# Nanobody variants against UPF0102 protein SAMN02745124_01846

The target is the bacterial UPF0102 protein SAMN02745124_01846.

Target sequence: MSRQRSETGKQGEQLAADFLVAAGYRIVARNYREKCGEIDIIARDGPTWVFIEVKARRSRRYGAPIEAVTSHKQRQISATALLYLSRHGLLEAPARFDVVGIDLADAVRPQIVHLKDAFSTS

Starting nanobody (VHH), numbered sequentially rather than by an antibody scheme: EVQLLESGGGEVQPGGSLRLSCAASGFTLSIDWMSWYRQAPGKQREWVSVIRRDGSTRYAESVKGRFTISRDNAKNTLYLQMSSLRAEDTAVYYCARFYSRSPTYYYRSWGQGTLVTVKP

The predicted pose of the binder on its target:
Amino acid sequence: MSRQRSETGKQGEQLAADFLVAAGYRIVARNYREKCGEIDIIARDGPTWVFIEVKARRSRRYGAPIEAVTSHKQRQISATALLYLSRHGLLEAPARFDVVGIDLADAVRPQIVHLKDAFSTS
Amino acid sequence: EVQLLESGGGEVQPGGSLRLSCAASGFTLSIDWMSWYRQAPGKQREWVSVIRRDGSTRYAESVKGRFTISRDNAKNTLYLQMSSLRAEDTAVYYCARFYSRSPTYYYRSWGQGTLVTVKP
Repeated sequence: MSRQRSETGKQGEQLAADFLVAAGYRIVARNYREKCGEIDIIARDGPTWVFIEVKARRSRRYGAPIEAVTSHKQRQISATALLYLSRHGLLEAPARFDVVGIDLADAVRPQIVHLKDAFSTS
Repeated sequence: EVQLLESGGGEVQPGGSLRLSCAASGFTLSIDWMSWYRQAPGKQREWVSVIRRDGSTRYAESVKGRFTISRDNAKNTLYLQMSSLRAEDTAVYYCARFYSRSPTYYYRSWGQGTLVTVKP
């Protein structure tokens, strides 16, 4: 898996971070890595630890649905989040997994979608 | 048409104060998430402060305790009260609006900016 991010991916992640701050989240970490995977953004929504996958693109059709996170990627994110929580003594803290989708097709007015509780570890 | 118009920039001595305004038209400012950003010459635009719908505020660490974001709903205007200004605060200041047209989709729009220069 390439560790270099595209220009679309870099711009999308920055816009996602800006959006979360404006929405009242506290950004704790970005690009958190373990051997089992990577988490794009770790944030706090009040007492809740939020693990965020950012999906950025330039679509032909404005407003198209955000592509779902694959089961494989969900397992990678979940395992990585568990390690983060364990290392910080937060295994009892409320936590959830979100997706922020960014469509940069319109550079002047990029579209942002925020899917709270987009998947679970069940 | 939706517009954001910043004003109040200018030259000031270190330790001085300025009040920036962002007049909003075409929407009701209090129902959106409003922010200030700044961009120093040769640097990337950085977040300064946000005020949310419920009136709660947050600040970048570099300005906390010196800057105060507020709004006047009757005038549909966002403010940034800046005090204890330093040379590092020299930048073009932008207000920004995060808004939603549906429960799912959000957008960000910018004002044109106002220049603040803190003389050495």

All structures and binding changes here are computed predictions, not measurements.

## 1. R58M

The predicted affinity of the R58M design comes out behind that of the template, the best design so far, which at this point is the starting sequence. In CDR2, R58 donates a hydrogen bond to the backbone of target Y25. Methionine is long but has no side-chain donor, which may explain why the variant cannot be placed reliably on the target.

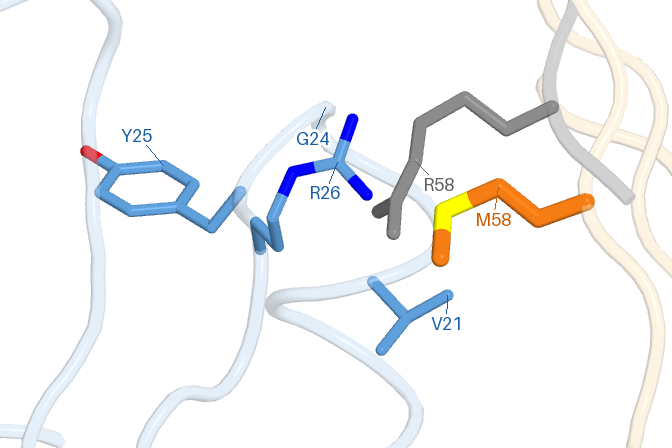
R58M beside target V21, G24, Y25 and R26, with the old side chain in gray, the new one in orange and target residues in blue. Throughout, dashed lines are the polar contacts of just the one model drawn; some don't hold up in repeat predictions, and the text doesn't count them.

## 2. R52G

The computed verdict on R52G is strongly detrimental. R52 in CDR2 rests against target G24, in the loop just past a helix, and without it the binding geometry is uncertain. Glycine removes the side chain and loosens the backbone, and either could account for the loss.

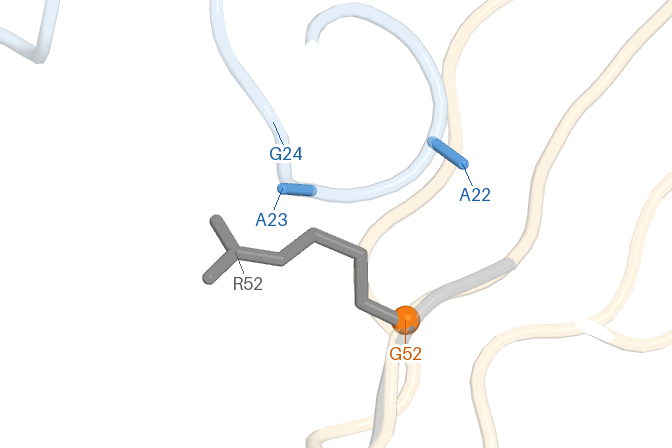
R52G laid onto the template's pose, with target A22, A23 and G24.

## 3. D32Y

When D32Y is modeled, the complex is greatly destabilized. D32 in CDR1 has no consistent contact with the target, and the variant has no dependable placement, so the contacts do not explain this result.

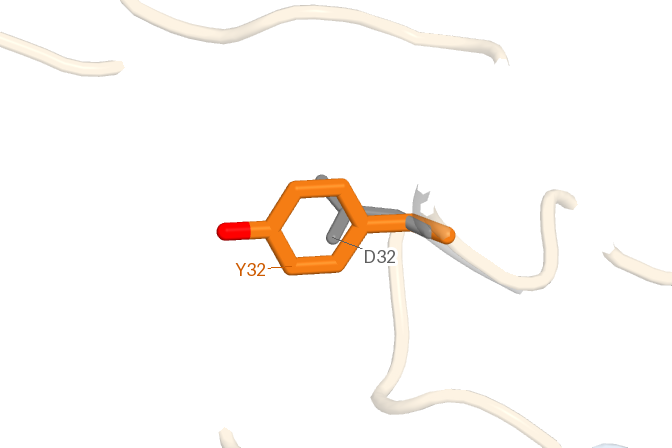
D32Y laid onto the template's pose, with no target residue near enough to draw.

## 4. V50W

V50W is predicted to give a far poorer binder than the template. V50 in CDR2 sits against target A22, a close fit between small nonpolar side chains. Tryptophan is probably too bulky for that space, although the variant's pose is too uncertain to show a clash.

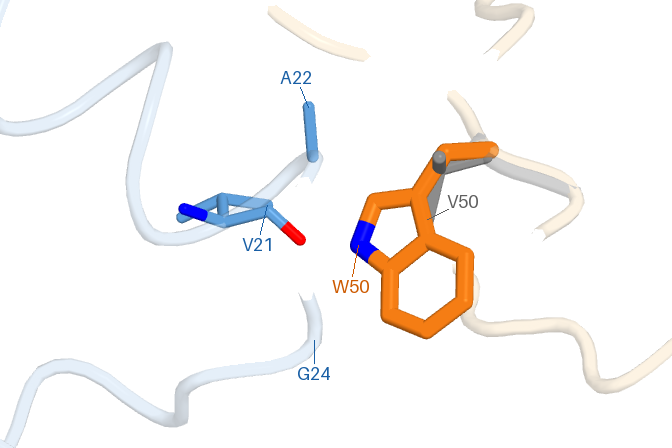
V50W overlaid on the template's pose, with target V21, A22 and G24.

## 5. Y99A

Set against the template, the Y99A design falls behind in predicted affinity. Y99 in CDR3 only grazes target R109, yet trimming it to alanine leaves the binding mode unresolved. So light a contact hardly explains the loss; the ring may also help shape CDR3.

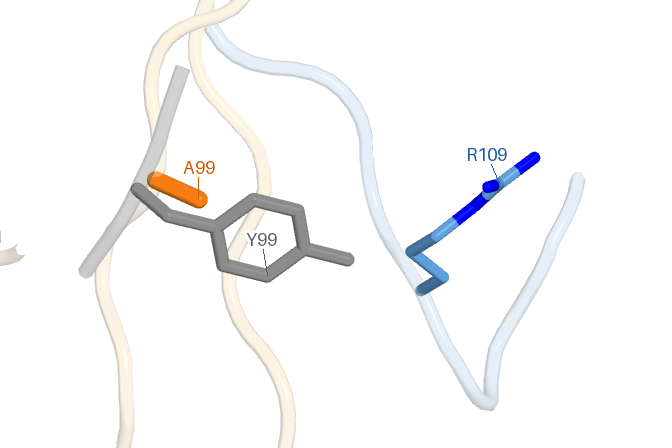
Y99A beside target R109.

## 6. Y99H

Y99H is scored as detrimental to predicted binding. Histidine keeps a ring where the binder's tyrosine brushes target R109, but this variant also lacks a reliable pose. With alanine and histidine both behind, the position seems to need something more particular to tyrosine, perhaps its size or its hydroxyl.

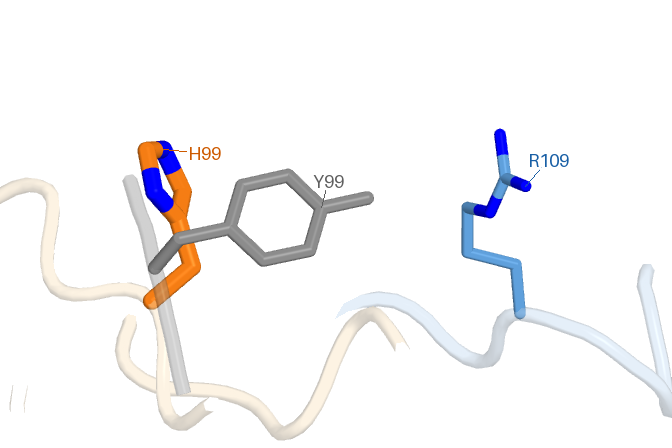
Y99H laid onto the template's pose, with target R109.

## 7. R58N

Modeling R58N gives a much less stable complex. The binder loses the arginine that reaches the backbone of target Y25, and no clear arrangement emerges in its place. Asparagine can donate hydrogen bonds but may be too short to make this one. Methionine's milder loss hints that length counts in this template.

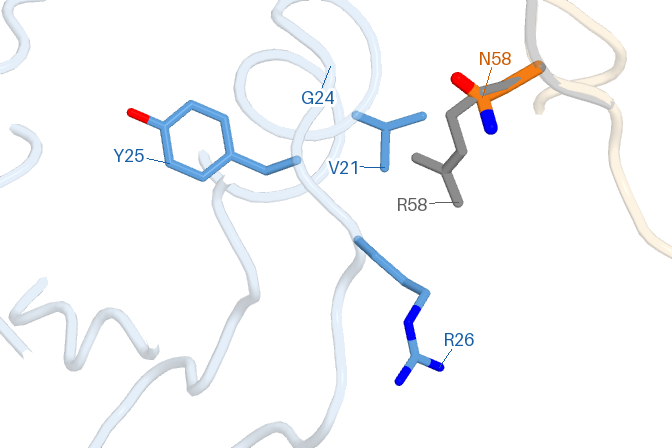
R58N overlaid on the template's pose, with target V21, G24, Y25 and R26.

## 8. R108I

With R108I, the nanobody is expected to bind more poorly than the template. R108 in CDR3 lies against target L15 and forms a salt bridge with target D18. The variant's contacts are uncertain, but isoleucine cannot pair with a carboxylate, so the missing salt bridge is a plausible cause.

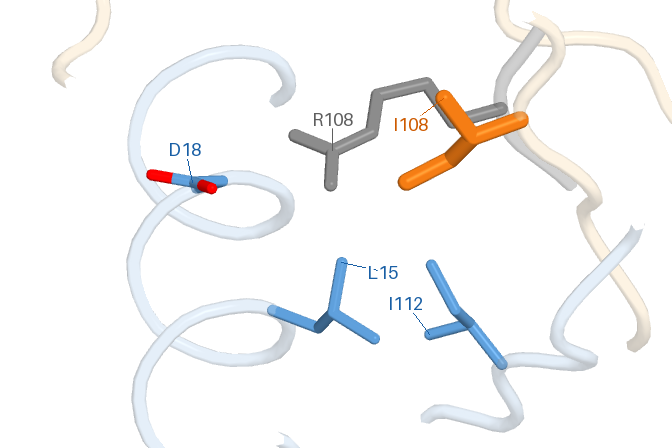
R108I with target L15, D18 and I112.

## 9. R101E

The predicted affinity of the R101E design comes out far ahead of the template's. R101 in CDR3 holds a positive charge close to the equally positive target R109, whereas glutamate forms a salt bridge with it. Turning a repulsion into an attraction probably underlies the gain. This design becomes the template.

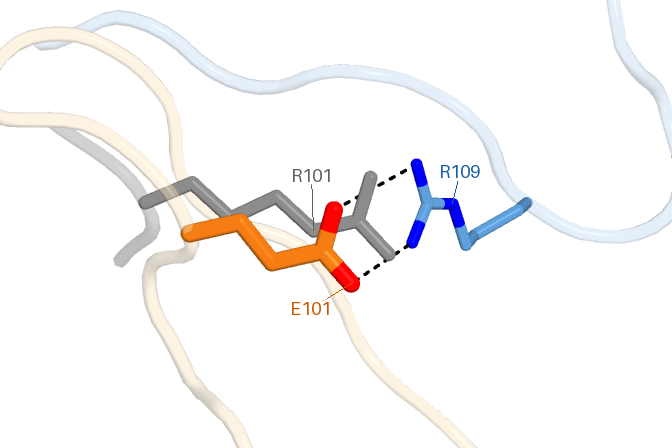
R101E beside target R109.

## 10. Y105T

The computed verdict on Y105T is inconsequential. Y105 in CDR3 hydrogen-bonds to the backbone of target G63 and touches target Q111 and V113, and threonine keeps only the Q111 contact.

Elsewhere, binder Y37 gains a hydrogen bond to target D18, while binder T104 gains a backbone-to-backbone hydrogen bond with target H114 and a contact with target L115. Gains and losses appear to cancel, and the swap is not carried forward.

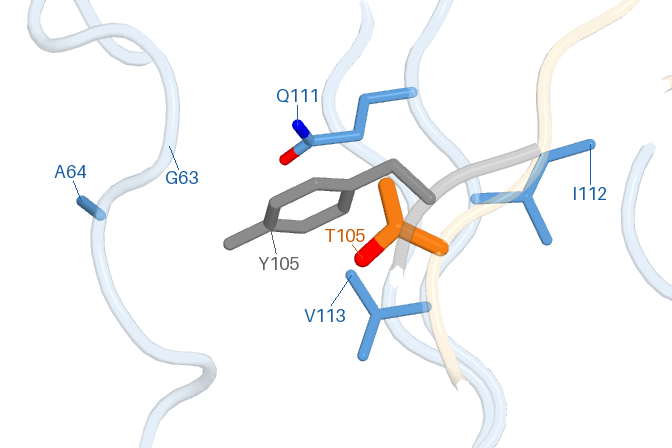
Y105T with target G63, Q111, I112 and V113.

## 11. Y107L

When Y107L is modeled, the complex is severely destabilized. Y107 in CDR3 nestles against target Y62, R109 and Q111 and hydrogen-bonds to Q111. Leucine is hydrophobic but offers neither a flat ring nor a polar group, which may be why the variant finds no well-defined position.

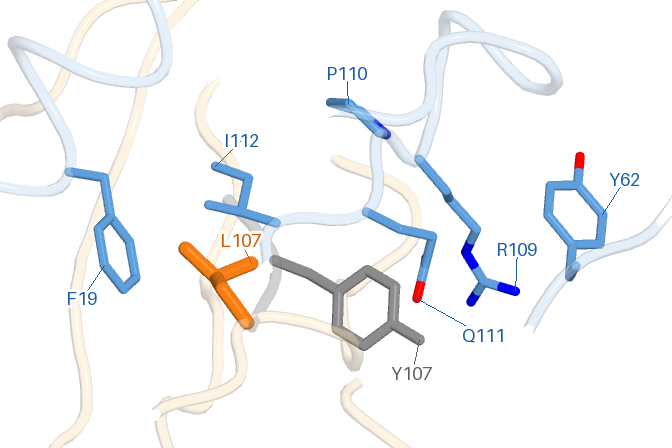
Y107L with target Y62, R109, P110 and Q111.

## 12. W33P

W33P is predicted to make a far better binder than the template. W33 in CDR1 covers target F19, A22 and A23. Proline touches only A22, and the binder's framework residue Y37 gains a hydrogen bond to target D18.

The smaller residue may let the nanobody seat more comfortably on the target helix, and proline may also steady CDR1 by restricting its backbone. The template now carries W33P+R101E.

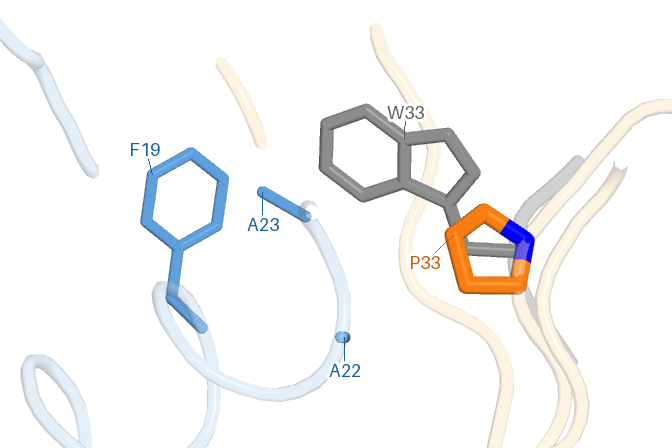
W33P with target F19, A22 and A23.

## 13. E101Q

In predicted affinity, the E101Q design comes out about even with the template. The salt bridge to target R109 becomes a hydrogen bond, and binder Y105 loses its hydrogen bond to the backbone of target G63. Since a neutral partner does about as well, much of the benefit of R101E probably comes from removing the repulsion. The template keeps E101.

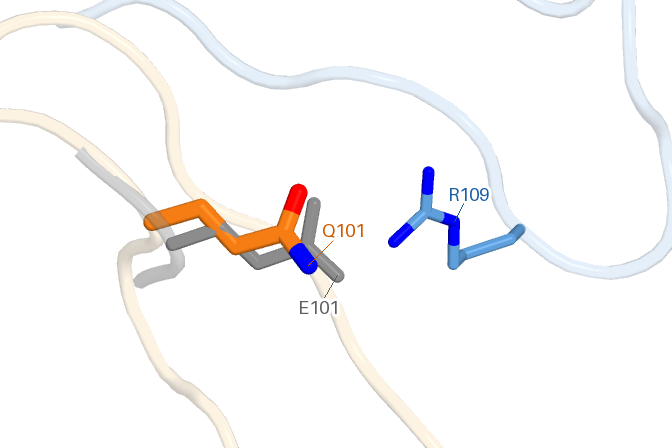
E101Q beside target R109.

## 14. R58A+Y105L

R58A+Y105L is scored as beneficial to predicted binding. In the current template, R58 no longer shows its hydrogen bond to target Y25 and instead sits near the like charge of target R26. Alanine removes that charge and just brushes target V21.

In CDR3, L105 keeps the contact with target Q111 but gives up the hydrogen bond to target G63. Binder T104 gains a backbone hydrogen bond with target H114 and a contact with target L115, as it does with Y105T, and binder Y107 now reaches target P110.

Neither swap is tested alone, so neither can take the credit. The changed surroundings of binder R58 may explain why it can be replaced here although R58M and R58N fall behind in the starting design. Both swaps enter the template.

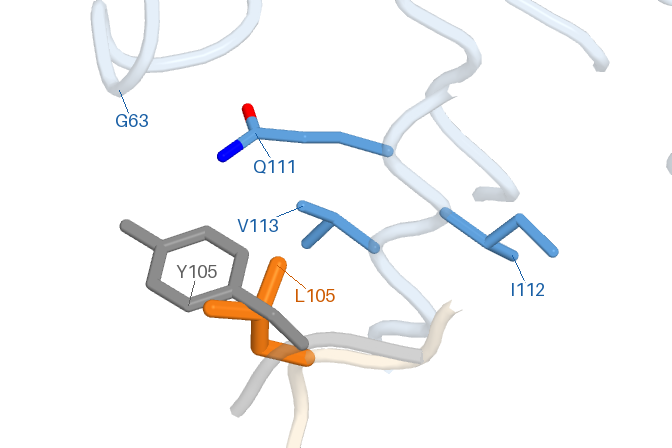
Y105L with target G63, Q111, I112 and V113.

## 15. T104Y

Modeling T104Y leaves the stability of the complex essentially unaffected. At this CDR3 position, threonine and tyrosine both touch target L115 and make the same backbone hydrogen bond with target H114. A main-chain bond needs no particular side chain, which probably explains the tolerance. The template keeps T104.

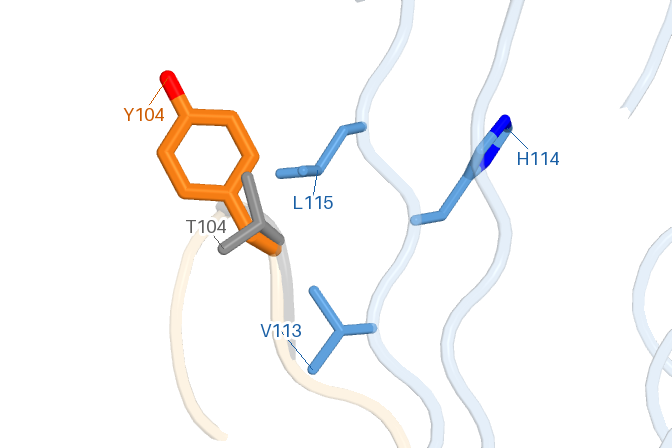
T104Y with target V113, H114 and L115.

## 16. P33Y

With P33Y, the nanobody is expected to be a poorer binder than the template. Tyrosine keeps the contact with target A22 and adds target A23, but binder Y107 loses touch with target P110. Like tryptophan, it covers more of the target than proline yet ranks lower, suggesting that compactness or backbone restraint matters more here than contact area. The template keeps P33.

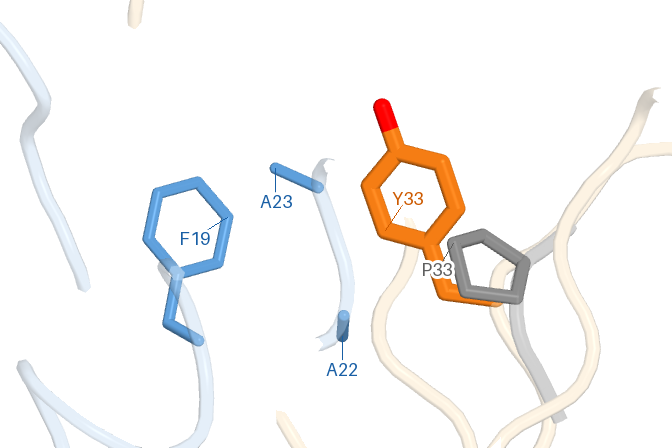
P33Y with target F19, A22 and A23.

## 17. Y107V

The predicted affinity of the Y107V design comes out far behind the template's. Binder Y107 lies along target R109, P110 and Q111 and hydrogen-bonds to Q111, while the valine variant cannot be positioned with any certainty. As with leucine, an aliphatic side chain seems unable to replace tyrosine's reach, flat surface and polarity.

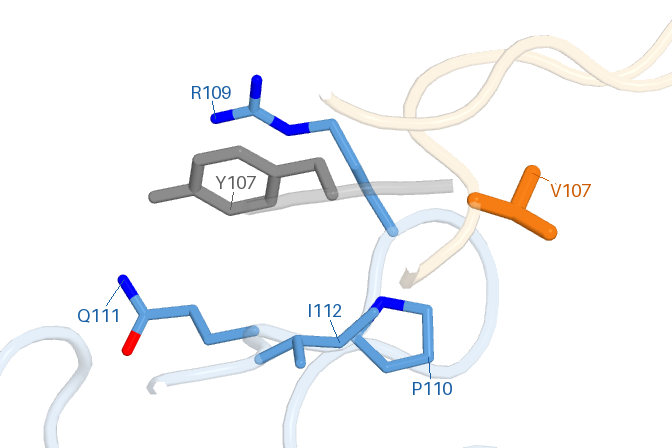
Y107V laid onto the template's pose, with target R109, P110, Q111 and I112.

## Overall best design

The best design is number 14, which carries W33P+R58A+R101E+Y105L relative to the start. Its predicted binding is far better than the starting design's, and its interface is modeled with confidence.

Final sequence: EVQLLESGGGEVQPGGSLRLSCAASGFTLSIDPMSWYRQAPGKQREWVSVIRRDGSTAYAESVKGRFTISRDNAKNTLYLQMSSLRAEDTAVYYCARFYSESPTLYYRSWGQGTLVTVKP

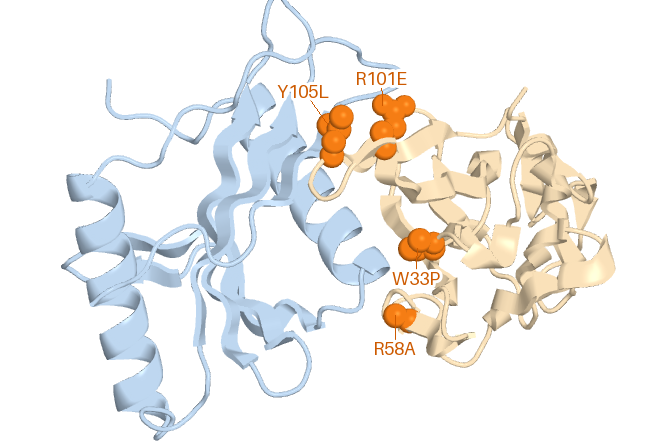
The whole final complex, with the target in pale blue, the binder in pale orange and the side chains that differ from the start as orange spheres.

## What this target wants from a binder

The predictions favor a binder that covers both the target helix from L15 to A22 and the target loop and strand from R109 to L115.

On the helix, they favor compact residues at binder positions 33 and 50, where proline and valine meet target A22. Arginine is preferred at binder 108, pairing with target D18, and at binder 52, which touches target A22 and G24 and hydrogen-bonds to the backbone of target V21. Binder aromatics complete this face, with Y37 on target D18, W47 on target V21 and F98 bridging the helix and target I112, although no swap tests them.

Along the loop and strand, the predictions favor glutamate or glutamine at binder 101, opposite target R109. They favor tyrosine at binder 99 and 107, which in the final model hydrogen-bond to target R109 and Q111 respectively. Binder T104 and Y106 hold target H114 and I112 through backbone hydrogen bonds. Side-chain choice looks freer at binder 104, which accepts threonine or tyrosine, and at binder 105, where threonine matches tyrosine and leucine does well alongside R58A.

The predictions disfavor a positive charge at binder 101, large aromatics at 33 and 50, tyrosine in place of D32, glycine at 52, isoleucine at 108 and aliphatic replacements for Y107. Binder position 58 appears to depend on context, so its contacts are worth checking again whenever the template changes.